# Fitting a nanobody to a bacterial DUF2750 protein

The target is a bacterial DUF2750 domain-containing protein. Its site combines a helical stretch with neighboring strands and loops, mixing charged and aromatic side chains.

Target sequence: MGISSAHATAFYSEVAASKVIWTIRDAAGFPAPKSTSSGRAIPFWSSESRATLVVKNVSAYFGFKIVAISLDEFFARWIPGLENDGLLAGLNWSGERATGYDVLPGDLSRNLEAACHR

Starting nanobody: QVQLVESGGGLVQPGGSLRLSCAASGFTFPNFVMTWVRQAPGKGPEWIADIYPDGVIYRDDSTKGRFTISRDNAKNTLYLQMTSLKPEDTALYYCTADYSGRPFGLRDFAYRGPGTQVTVSS

Every structure and change in binding described here is predicted rather than measured. Numbering runs sequentially along each chain, without an antibody scheme.

At the start, the binder's framework lies against target Arg25, Ala27, Lys65 and Val67. Its CDR2 loop forms salt bridges with target Arg25 and Arg77, while CDR3 covers the area around target Trp78 and Gly81. Each variant is made from the best design so far, called the template.

## CDR3 and CDR2 along the helix

First, Arg102Lys + Pro103Gln versus the template: the variant is predicted to bind tighter. Arg102 rests against target Asp85, whereas lysine only grazes it and Asn84. Gln103 gives up proline's contacts with target Arg77 and Trp78 but stays against Gly81. Backbone hydrogen bonds appear from binder residues 103 and 104 to target Asp85, and from binder Gly101 to target Asn84, although binder Phe104 leaves target Leu87.

Proline has no backbone NH, so removing it plausibly helps the loop donate hydrogen bonds, but neither replacement is tested alone. This variant becomes the template.

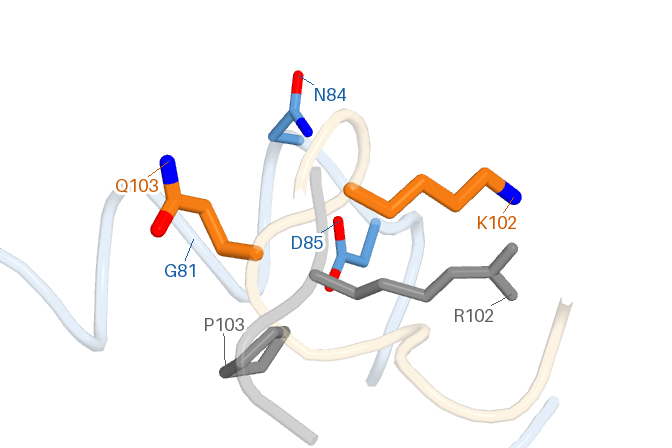
Arg102Lys + Pro103Gln near target Gly81, Asn84 and Asp85, with old side chains in gray overlaid on the new pose, new ones in orange and target residues in blue. Throughout, dashed lines are the polar contacts of just the one model drawn; the text goes by what most predictions agree on, which may be fewer bonds.

By the model's reckoning, Tyr58Trp + Gly101Ala is a far weaker binder than the template. Tyr58 nestles against target Glu73 and Trp78 and hydrogen-bonds to both, while the Gly101 backbone bonds to target Asn84. The variant has no reliable placement. Tryptophan may be too bulky, or alanine may restrict the loop.

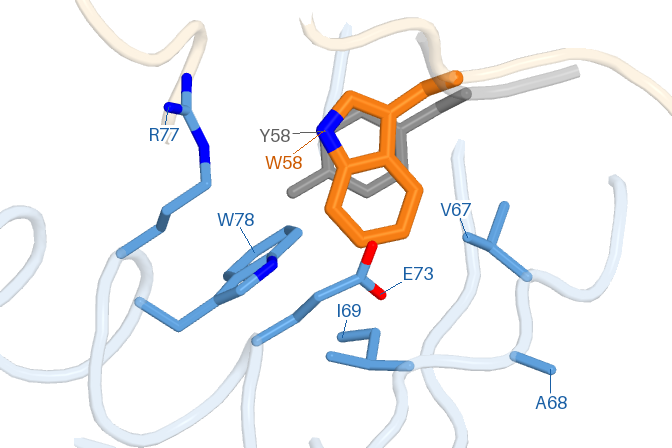
Tyr58Trp among target Val67, Glu73, Arg77 and Trp78.

With Thr35Tyr + Gln103Ser, predicted binding comes out weaker than for the template. Thr35, in CDR1, only brushes target Arg25, and Gln103 lies against target Gly81. How the variant docks is uncertain, but tyrosine could crowd the first spot, and serine could be too short for the second.

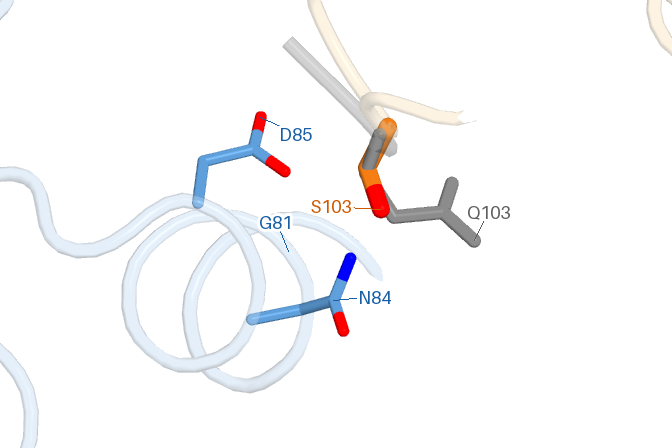
Gln103Ser beside target Gly81, Asn84 and Asp85.

## Around the target's charged residues

Next, Asp50Thr versus the template: the variant is expected to bind far more weakly. Asp50 forms a salt bridge with target Arg25, which neutral threonine cannot reproduce, and no convincing complex emerges. Since this replacement comes alone, the charge pair looks important.

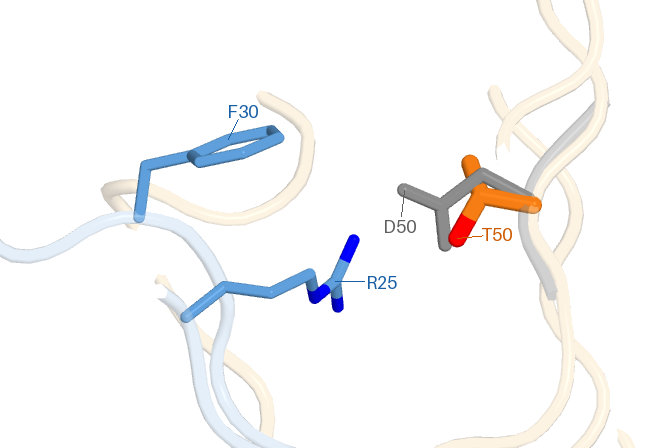
Asp50Thr overlaid on the template's pose, with target Arg25 and Phe30.

The model rates Gly105Arg a much weaker binder than the template. Gly105 lightly touches target Asp85, and the variant finds no dependable orientation. Arginine might seem a natural partner for that acid, but the loop probably needs glycine's small size or backbone freedom.

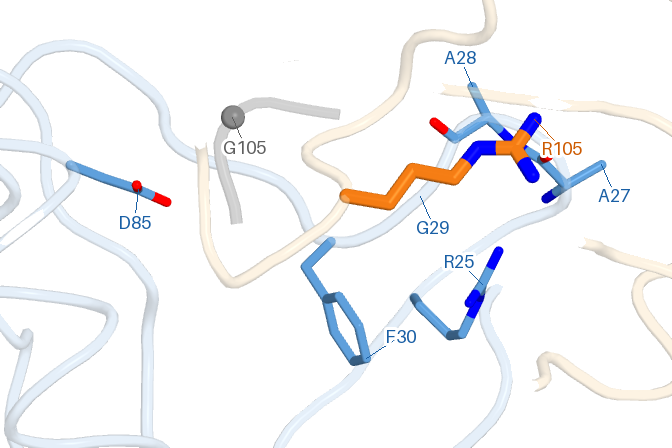
Gly105Arg overlaid on the template's pose, near target Arg25, Phe30 and Asp85.

With Asp54Ile, computed binding falls far below the template's. Isoleucine cannot keep aspartate's salt bridge to target Arg77, and the binder's position becomes uncertain. This second charge pair appears to matter too.

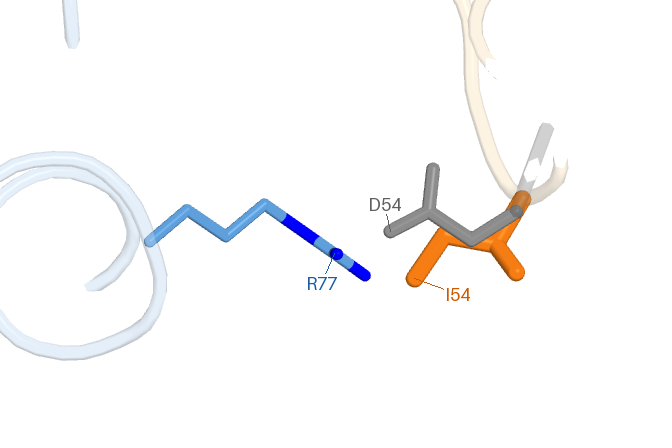
Asp54Ile overlaid on the template's pose, beside target Arg77.

Now Tyr52Leu + Val56Asp against the template: the prediction is much weaker binding. Tyr52 skims target Phe30 and Val56 leans on target Arg77, while the variant yields no trustworthy structure. Another acid near that arginine sounds attractive, but it may sacrifice nonpolar contact or repel the binder's own Asp54. Losing the tyrosine ring could also be responsible.

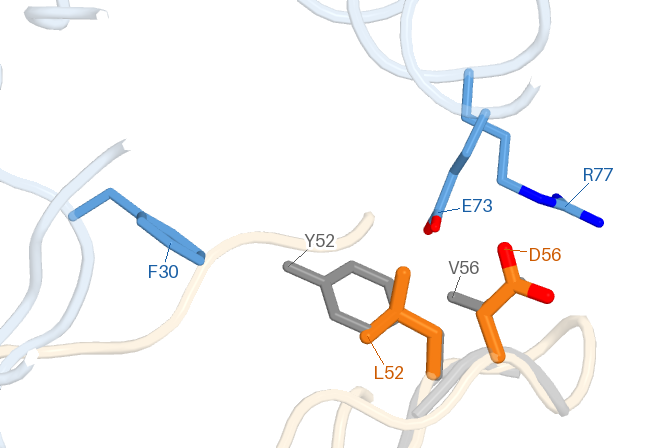
Tyr52Leu + Val56Asp overlaid on the template's pose, with target Phe30, Glu73 and Arg77.

As modelled, Asp54Tyr + Arg107Phe is a far weaker binder than the template. Asp54 pairs with target Arg77, whereas Arg107 merely grazes target Ala28 and Gly29. The variant cannot be placed reliably. Given the isoleucine result, the missing salt bridge is the likelier cause.

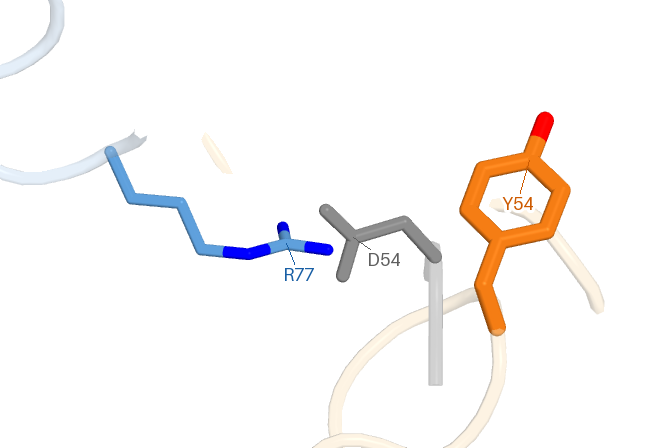
Asp54Tyr beside target Arg77.

With Asp54Arg, predicted binding comes out far weaker than for the template. A positive side chain replaces the acid facing target Arg77, and no clear binding mode remains. Repulsion may contribute, but loss of the negative charge is what all three replacements here share.

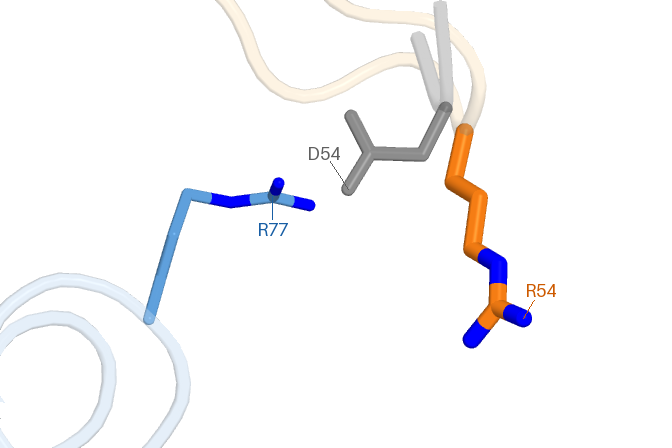
Asp54Arg beside target Arg77.

## The patch from target Trp78 to Asp85

So, Lys102Ser versus the template: the variant is predicted to bind far more weakly. Lys102 makes only glancing contact with target Asn84 and Asp85, yet serine leaves the docking unresolved. Such light contacts do not explain so large a loss.

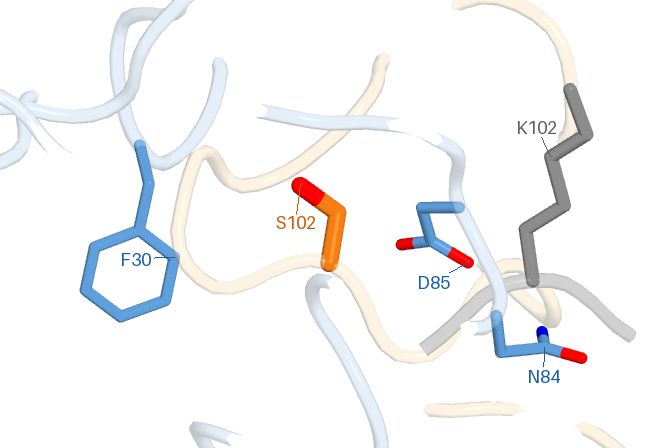
Lys102Ser overlaid on the template's pose, with target Phe30, Asn84 and Asp85.

By the model's estimate, Tyr58Phe + Gly101Leu is a much weaker binder than the template. Phenylalanine keeps the ring but lacks tyrosine's hydroxyl for bonding to target Glu73 and Trp78. Leucine adds bulk where the backbone meets target Asn84. With no credible complex to inspect, either could be to blame.

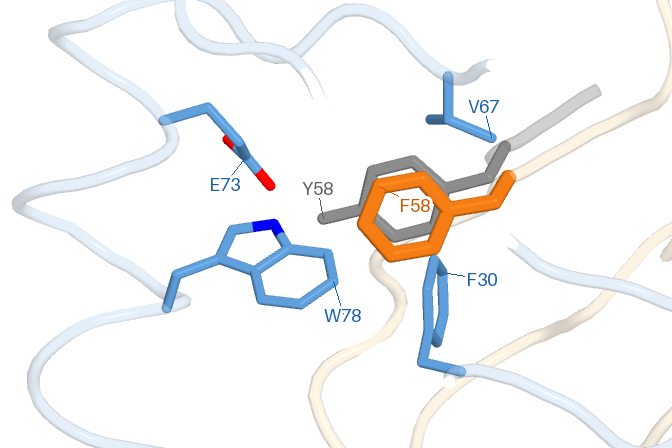
Tyr58Phe among target Phe30, Val67, Glu73 and Trp78.

With Lys102Asn, computed binding comes out about equal to the template's. Like lysine, asparagine just brushes target Asp85. A positive charge therefore seems unnecessary here, and its loss alone cannot account for the serine result. The template keeps lysine.

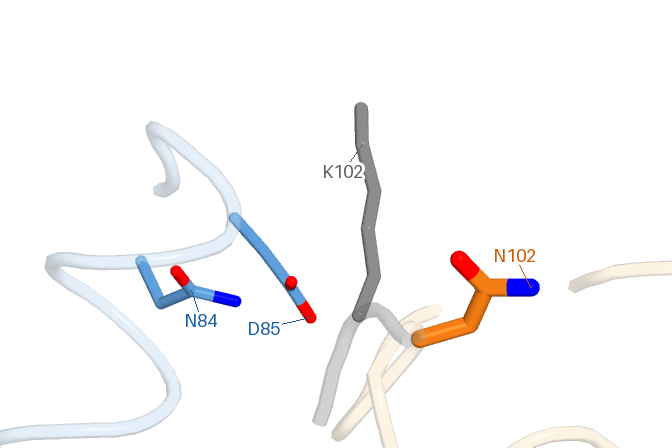
Lys102Asn near target Asn84 and Asp85.

Set against the template, Lys102Arg + Phe104Tyr is expected to bind more weakly. Arg102 touches target Asp85 only lightly. Tyr104 keeps phenylalanine's contacts with target Trp78 and Gly81 and adds Ile42. Binder Gly105 gains a backbone hydrogen bond with target Phe30, and binder Arg107 settles against target Ala28.

However, binder residues 103 and 104 both lose their backbone bonds to target Asp85, and Gln103 leaves target Gly81. The new contacts apparently fail to make up for those losses.

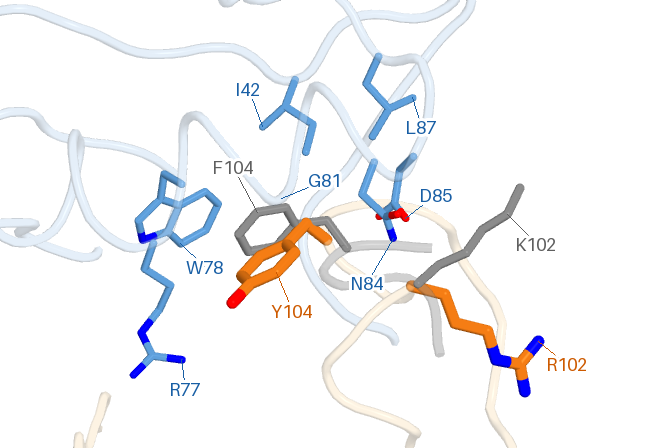
Lys102Arg + Phe104Tyr with target Ile42, Trp78, Gly81 and Asp85.

The model judges Gln103Lys + Arg107Ala a weaker binder than the template. Gln103 meets target Gly81 and Asp85, and Arg107 skims target Ala28 and Gly29. The variant's own contacts are uncertain. Lysine might sit poorly near target Arg77, though the alanine's effect cannot be separated out.

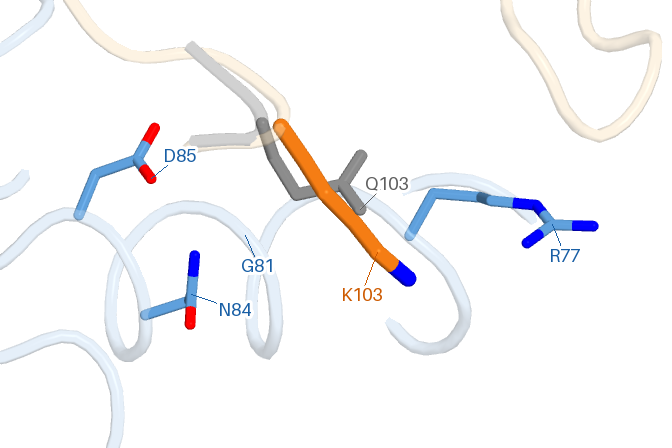
Gln103Lys near target Arg77, Gly81, Asn84 and Asp85.

## The flanks of CDR3 and the interface rim

With Leu106Pro, predicted binding comes out far stronger than for the template. Leucine has no lasting contact with the target, whereas proline rests against target Ala32. Proline also restricts the backbone, so it may hold CDR3 in a shape that suits the site. This variant becomes the template.

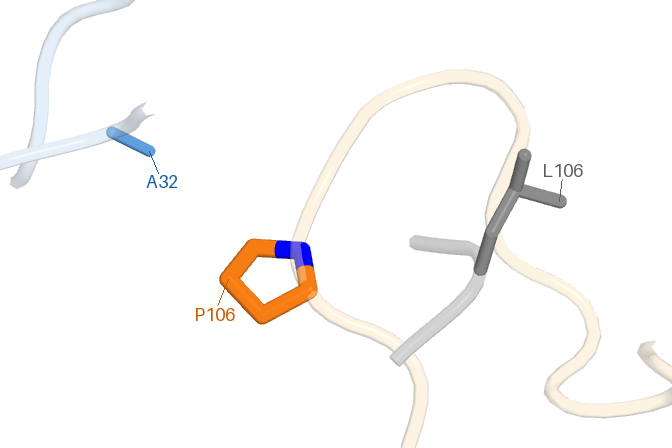
Leu106Pro beside target Ala32, with the old binder overlaid on the new pose.

Then Tyr52His + Gly101Asp versus this template: the variant is predicted to bind far more weakly. Tyr52 now lies against target Arg77, and histidine keeps that contact while adding a hydrogen bond. At binder position 101, a light touch on target Asn84 becomes a backbone hydrogen bond. These gains do not explain the outcome. Possible hidden costs include losing glycine's flexibility or bringing an acid toward target Asp85.

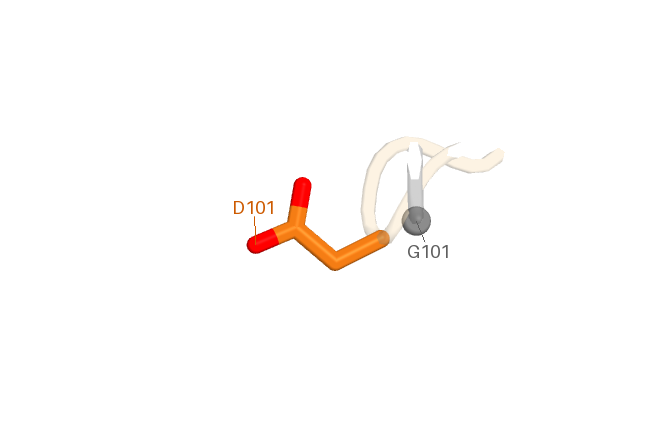
Gly101Asp, with no target residue close enough to draw.

By the model's reckoning, Tyr99Ser is a stronger binder than the template. Neither side chain contacts the target consistently, and the only new feature, binder Arg107 approaching the like-charged target Arg25, looks unfavorable. The benefit may be indirect, perhaps through more room for CDR3 to settle. Ser99 joins the template.

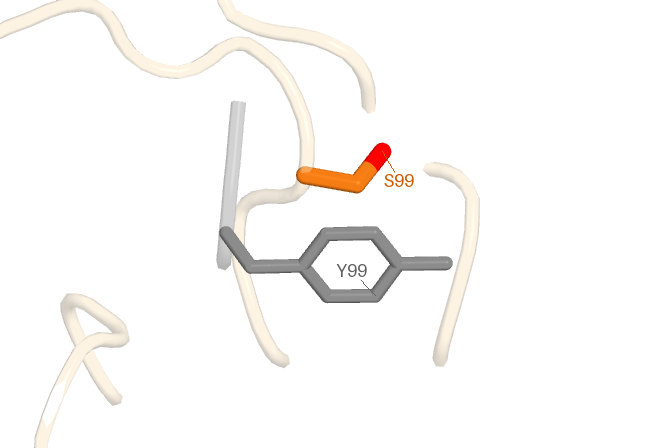
Tyr99Ser, with no target residue near enough to show.

With Asn31Asp + Ser100Thr, computed binding comes out weaker than for the template. Neither position engages the target steadily before or after, so the contacts offer no explanation, and both replacements are left behind.

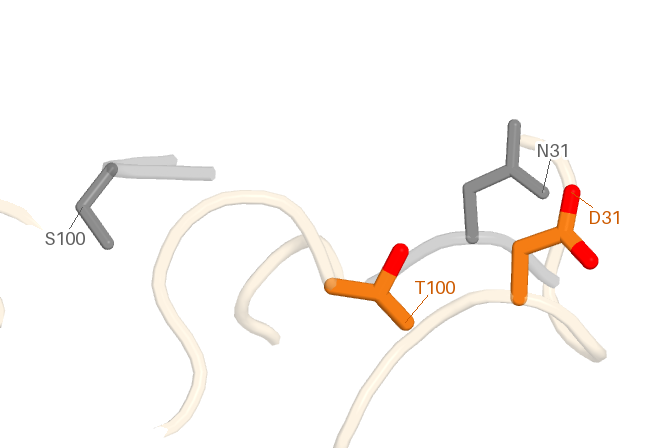
Asn31Asp + Ser100Thr, with no target residue within drawing range.

## The whole interface

The best design carries Tyr99Ser + Arg102Lys + Pro103Gln + Leu106Pro. It is predicted to bind far better than the starting nanobody, with a confidently modelled interface.

Final sequence: QVQLVESGGGLVQPGGSLRLSCAASGFTFPNFVMTWVRQAPGKGPEWIADIYPDGVIYRDDSTKGRFTISRDNAKNTLYLQMTSLKPEDTALYYCTADSSGKQFGPRDFAYRGPGTQVTVSS

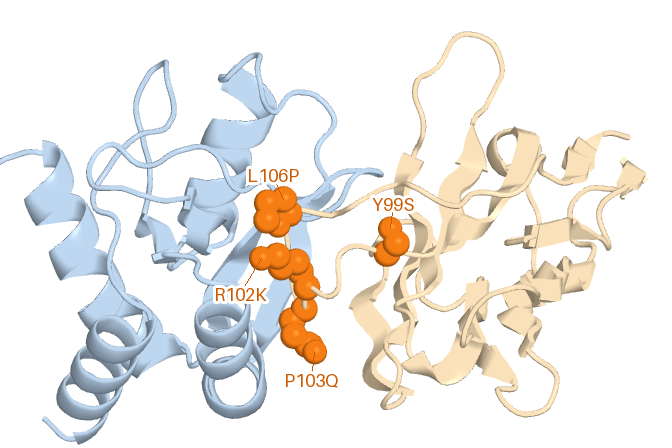
The final complex, with the target in pale blue, the binder in pale orange and side chains that differ from the start as orange spheres.

The predictions favor acids at binder positions 50 and 54, facing target Arg25 and Arg77. They also support keeping binder Tyr58 against target Glu73 and Trp78, Val56 against target Arg77, and Phe104 among target Phe30, Trp78 and Gly81. These three, like binder Tyr52 and Gly101, are only replaced in pairs, so their individual importance is less certain. The framework contacts go untested: binder Glu46 and Asp60 pair with target Lys65, while binder Val37, Pro45 and Trp47 supply packing.

In CDR3, the predictions favor a backbone that hydrogen-bonds to target Asp85, with glutamine at 103, glycine at 105, proline at 106, serine at 99, and lysine or asparagine at 102. They argue against removing either CDR2 salt bridge, putting arginine at 105 or serine at 102, or trading the bonds to target Asp85 for extra contacts elsewhere.